User: Which surface does this minibinder cover on its target, large ribosomal subunit protein uL6 from the DPANN group?

Target: MRLEEIKKEIEIPEGVEVKIEDKTLTVKGPKGENQKTLLYPSLSTSVQDNKVALSIKNATKKDKTMIGTFQAHVRNLIKGIREGFIYKIKVCSGHFPMTLANEDNTLVINNFMGEKVPRKAKILSGVEVNIEGDIITLSSFDKEKVGQSAANIELATRRAGFDKRVFQDGCYIIEKAGKEIK

Starting design: QNLIYYYAQYLGFKPSVGLDEKGNLKLDITEQEYKIIVDKVNDIMPELEPEDREILKEDLEEFEKQAEEYLKSQ

Predicted structure:
Amino acid sequence: MRLEEIKKEIEIPEGVEVKIEDKTLTVKGPKGENQKTLLYPSLSTSVQDNKVALSIKNATKKDKTMIGTFQAHVRNLIKGIREGFIYKIKVCSGHFPMTLANEDNTLVINNFMGEKVPRKAKILSGVEVNIEGDIITLSSFDKEKVGQSAANIELATRRAGFDKRVFQDGCYIIEKAGKEIK
Amino acid sequence: QNLIYYYAQYLGFKPSVGLDEKGNLKLDITEQEYKIIVDKVNDIMPELEPEDREILKEDLEEFEKQAEEYLKSQ
């Protein structure tokens, strides 16, 4: 099973510059600059019309899989360089104001529901934490690290013994990778 | 050829340096590099189309087998 040509394209958004030199993509944007080398047999890579184009002629199923893999990675590279992957977490407290500190890749949550022993959430390396008021903002070039770190925070304030009453204390993800959750 | 080797190269690793006696690529990675490669493949897997995921998973399993044999021989 061979395709005459398989071609995948990635849009280059405003604010991002991509150039190719000897199969190395250089991606430049507001969050920084990164380079990745795309080496694969018969792979053609170009930048045209504000798109990165990846193509292989006489492609096998494995070739299709590799182009799809590279497409996903280049898309994430561009998004990360442009925006970062951002998660926002709302700190909700009623009677017991929480205090939060990011110490040595651990977010320490004090006074959750009056507890004397702090709750802790692991923050994966490379994830930036910014705490302003009742909003925790997490950002990274690495989508999976920021997502896992946000989940760790939300789970750290999960209460044992479910109670459906009025109390809604905890940390809750309200924005995932730039998309608001309501 | 196994797609994970090309992907490892994309990540900046050099998991192969030659051929063994049977003409197969000789794997040369550390245990830390192995874990990072496997983690990164698993991170991207959900973003692929189902049939692409299946093919990449098969290559990941073969890569894991080869890498574990190599690391045990060190």

Advisor: The 74-residue binder lies along the target helix from K61 to N76, reaching the target's K36 to P41 on one side and D142 to E144 nearby. Every structure and binding outcome here comes from computation, with nothing measured.

User: What does D52Y+L56T do to the binder?

Advisor: Predicted affinity falls sharply. D52, in the binder's third helix, has a salt bridge to target K64 and a hydrogen bond to T65, while binder L56 only grazes target T65 and T69. Tyrosine removes the charge and adds bulk, but the mutant has no reliable pose, and neither change can be blamed alone.

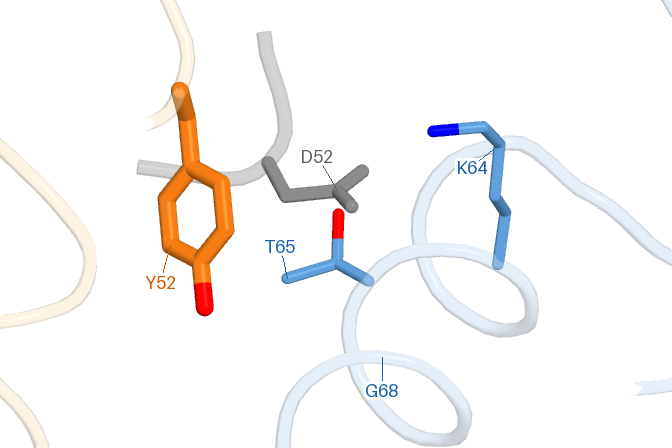
D52Y near target K64, T65 and G68, with the mutant overlaid on the earlier pose; old side chains are gray, new ones orange and target residues blue. The close-ups each come from a single predicted structure, whose polar contacts are dashed; some don't hold up in repeat predictions, and the text doesn't count them.

User: And K40F, in the second helix?

Advisor: It comes out far ahead in the prediction and becomes the working design. The lysine's salt bridge to target D142 gives way to a ring packed against target H73 and E144. Binder Y10 and L11 also gain contact with E144, and binder Y7 moves its hydrogen bond from target H73 to T69. This patch seems to reward nonpolar packing over that charge pair.

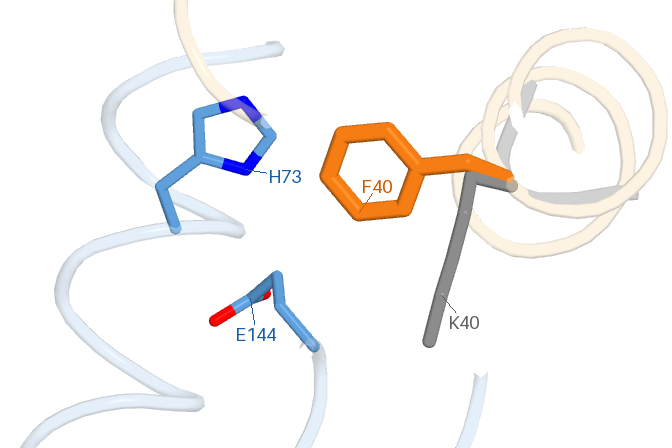
K40F beside target H73 and E144, with the old binder overlaid on the new pose.

User: What about E49L?

Advisor: Predicted binding weakens greatly. From the loop before the third helix, binder E49 pairs with target K8 and K64. Leucine can form neither salt bridge, which may be why the mutant finds no convincing placement.

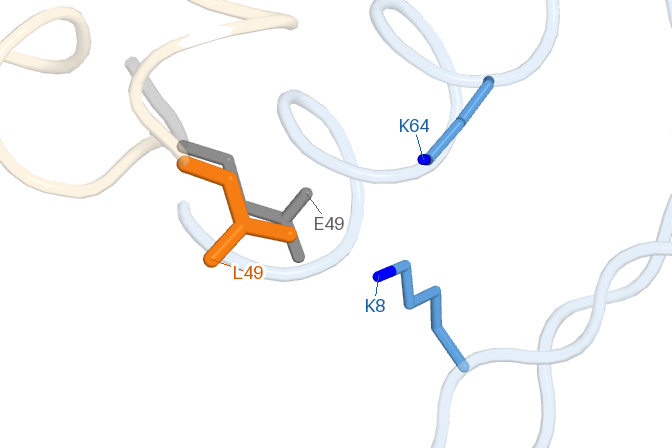
E49L with target K8 and K64.

User: How does F13L+L48M compare?

Advisor: It falls behind in the prediction. Both are loop positions: residue 13 just brushes target Q148 either way, while residue 48 shifts from target G68 to T69. Binder Y7 loses its hydrogen bond to T69 and binder I44 its packing there. Methionine may crowd them, though the two changes are not separated.

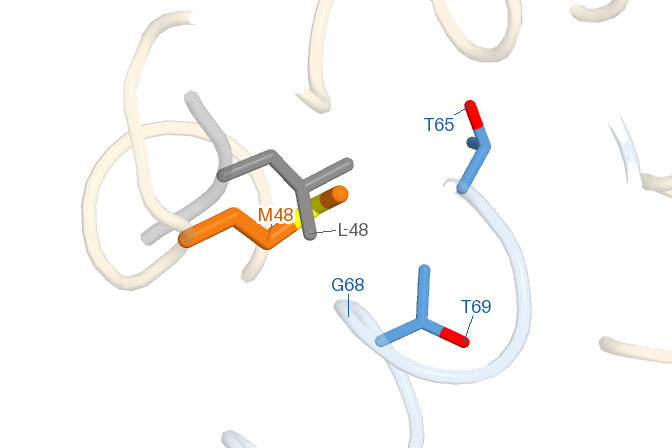
L48M among target T65, G68 and T69.

User: And Y10A+L48K?

Advisor: Predicted affinity drops steeply, and the pose becomes uncertain. Y10, in the binder's first helix, rests against target K36, H73 and E144, a span alanine cannot fill. Lysine brings a charge to where binder L48 sits against target G68. Either could be costly.

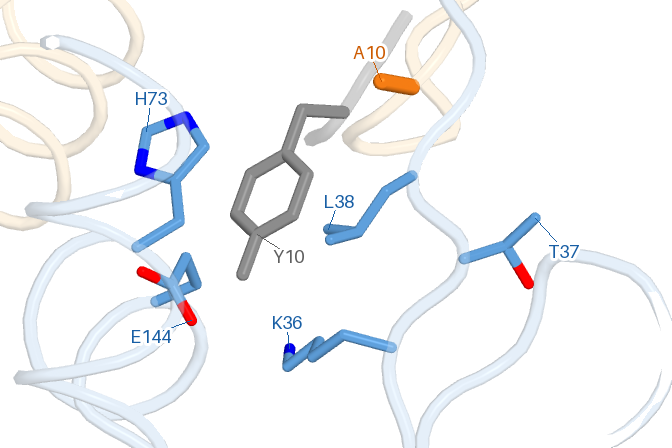
Y10A near target K36, T37, L38, H73 and E144, with the mutant overlaid on the earlier pose.

User: What happens with I44V+I55Y?

Advisor: The prediction is about level, so the working design stays. Binder I44, in the second helix, touches target T69, A72 and H73; the shorter valine keeps only T69. In the third helix, tyrosine keeps I55's contact with target K61 but loses K62. Together, these losses appear tolerable.

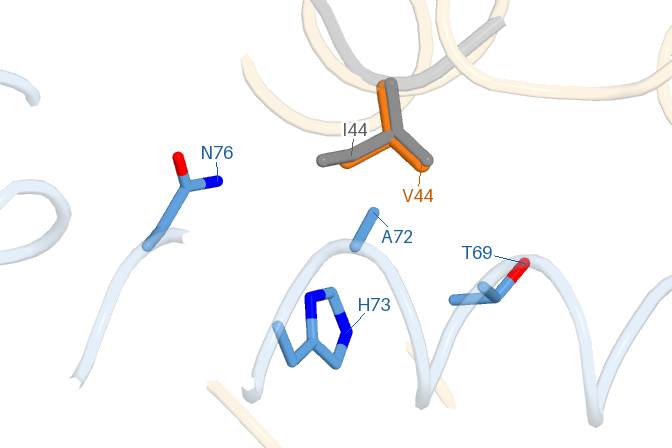
I44V facing target T69, A72, H73 and N76.

User: What about Y10K?

Advisor: This mutant lands far behind in the prediction. Lysine still touches target H73 and adds a salt bridge to E144, but puts its positive charge near target K36. Binder Y7 also loses its hold on target T69. The new charge pair apparently cannot replace the ring's broad packing.

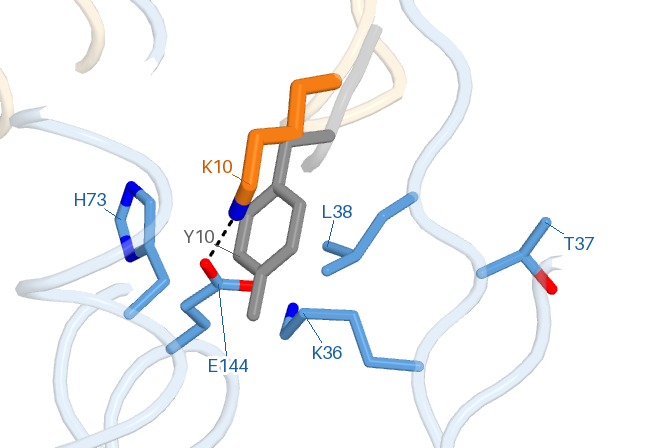
Y10K with target K36, T37, L38, H73 and E144.

User: And E49W?

Advisor: Predicted affinity falls a long way, with no dependable pose. Tryptophan, like leucine, gives up the salt bridges to target K8 and K64. Two very different uncharged side chains faring alike suggests that the negative charge matters.

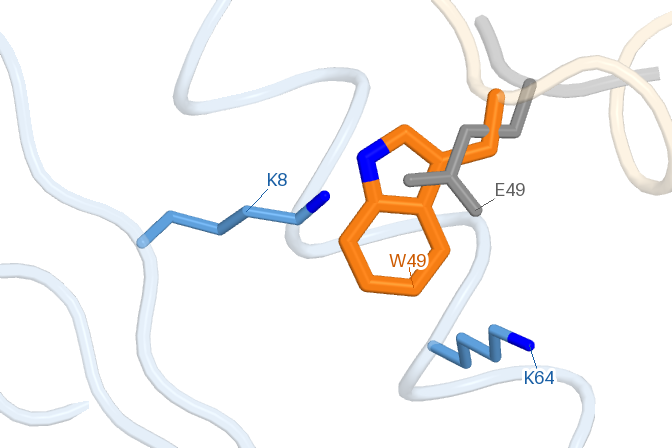
E49W beside target K8 and K64.

User: What does I44F do?

Advisor: It lowers predicted affinity. The ring touches the same target T69, A72 and H73 as isoleucine, but binder E47 loses contact with target A72, and binder Q9 with target L39. The extra bulk may nudge the binder away from a close fit.

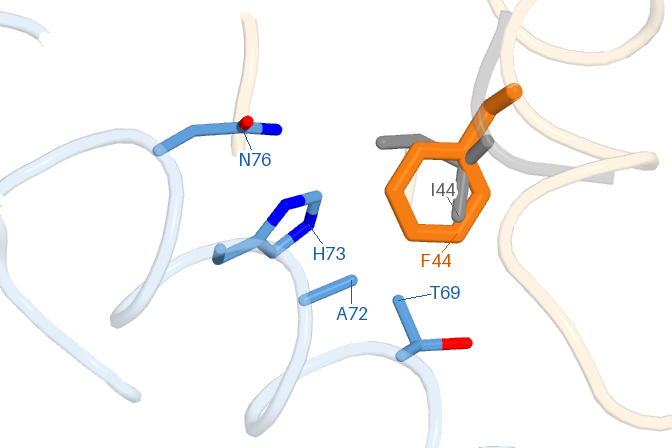
I44F against target T69, A72, H73 and N76.

User: How about P15K+D28N?

Advisor: Predicted affinity rises, and this becomes the working design, retaining F40. Neither loop position makes steady contact with the target before or after, so contacts do not explain the gain. An effect on the binder's own shape or charge is possible, with neither change isolated.

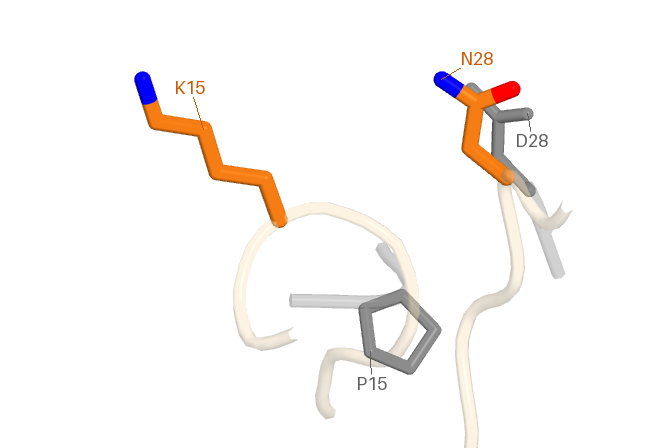
P15K+D28N, with the old binder overlaid on the new pose and no target residue near enough to draw.

User: And Y10S+I44Q?

Advisor: The prediction puts it far behind. Serine hydrogen-bonds to target K36 and E144, and glutamine to target H73, but the packing of both original side chains disappears. Polar bonds seem a poor exchange for that covered surface, whichever change costs more.

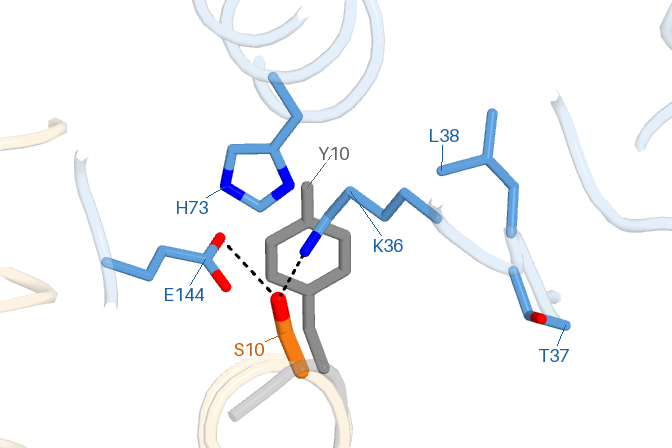
Y10S near target K36, T37, L38, H73 and E144.

User: What comes of L11H+D52N?

Advisor: A large fall in predicted affinity. In the first helix, histidine lies against target E144 as leucine does. Asparagine stays on target T65, with a backbone hydrogen bond, but loses the salt bridge and packing with target K64. That lost charge is a plausible cause, although histidine may contribute.

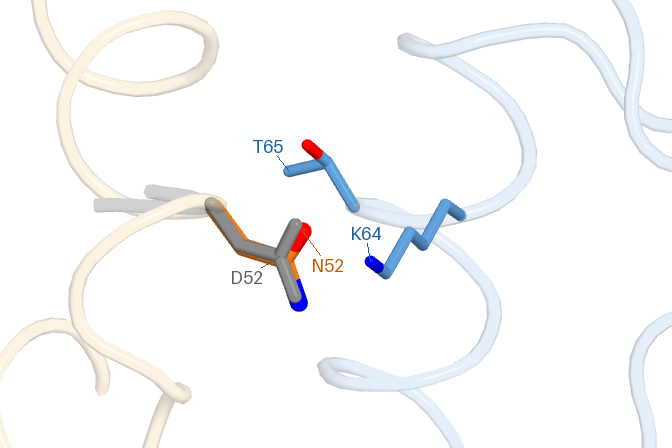
D52N with target K64 and T65.

User: What about I55T?

Advisor: Predicted affinity hardly moves, and the change is not kept. Threonine retains contact with target K62 and gives up K61. Along with the earlier tyrosine, this suggests a permissive position.

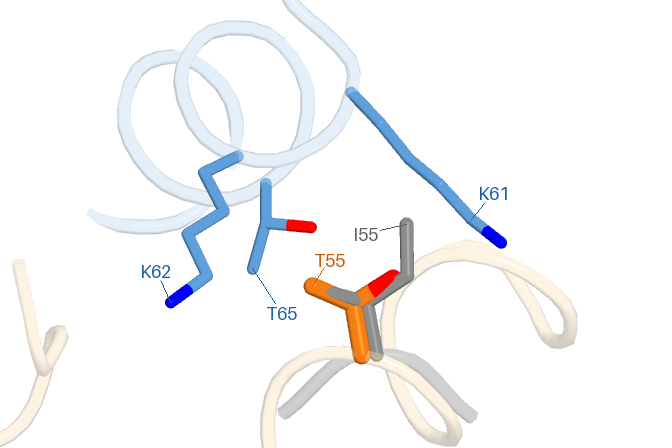
I55T beside target K61, K62 and T65.

User: And N2E+E47F?

Advisor: It trails by a wide margin in the prediction, without a trustworthy pose. Binder N2, near the chain's start, only skims target K62, while E47, in the second helix, rests on target A72. A ring may fit poorly there, but the added charge at position 2 could also matter.

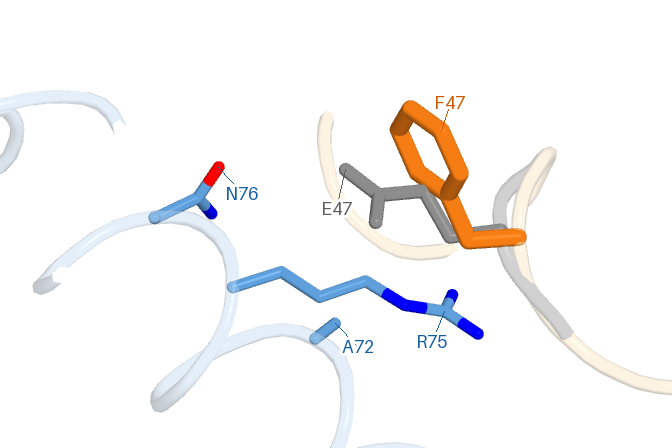
E47F near target A72, R75 and N76, with the mutant overlaid on the earlier pose.

User: How does E31Y fare?

Advisor: It comes out roughly even in the prediction and is not carried forward. This second-helix position trades a salt bridge with target R158 for packing on L155. Binder I36 gains contact with target A151, while binder K35 loses its packing on A151 and E154. The exchanges may simply cancel.

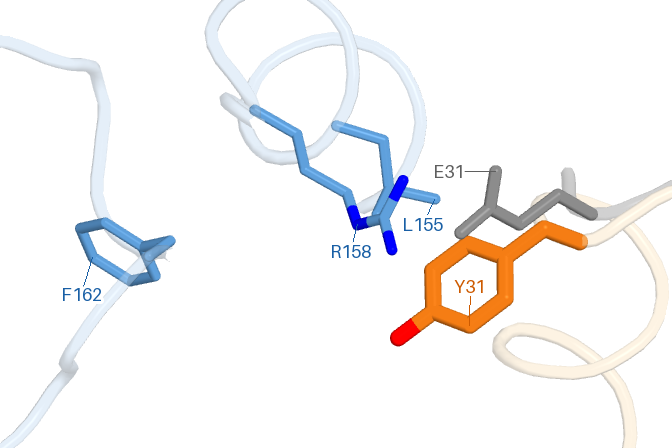
E31Y with target L155, R158 and F162.

User: Which design is best overall?

Advisor: The one carrying K40F+P15K+D28N, which is far ahead of the start in the prediction and has a confidently modelled interface.

Final design: QNLIYYYAQYLGFKKSVGLDEKGNLKLNITEQEYKIIVDFVNDIMPELEPEDREILKEDLEEFEKQAEEYLKSQ

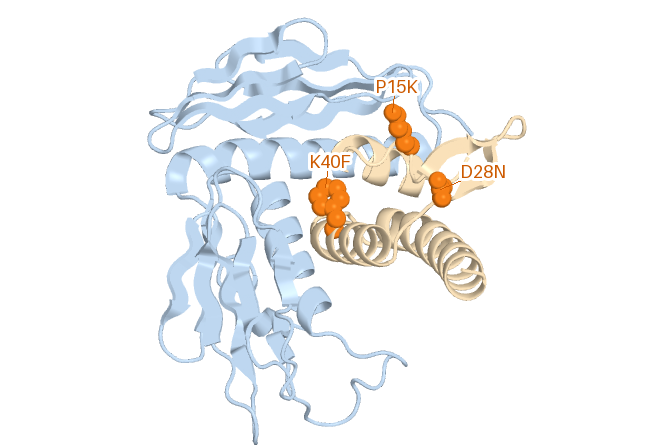
The final complex, with the target pale blue, the binder pale orange and the side chains that differ from the start as orange spheres.

User: So what does this target want from a binder?

Advisor: The predictions favor aromatic rings at binder positions 10 and 40, both against target H73 and E144, and a moderately sized aliphatic side chain at 44, over target T69 and A72. They also favor acids facing the target's lysines: binder E49 for K8 and K64, and probably D52 for K64, though D52 changes only in pairs. Keeping binder L48 and E47 is prudent on similarly indirect evidence.

Binder positions 31 and 55 appear tolerant, and K15 with N28 helps in the prediction without steady target contact. The changes to avoid are replacing Y10 with a small or positive side chain, putting a bulky ring at 44, and removing the negative charge at 49.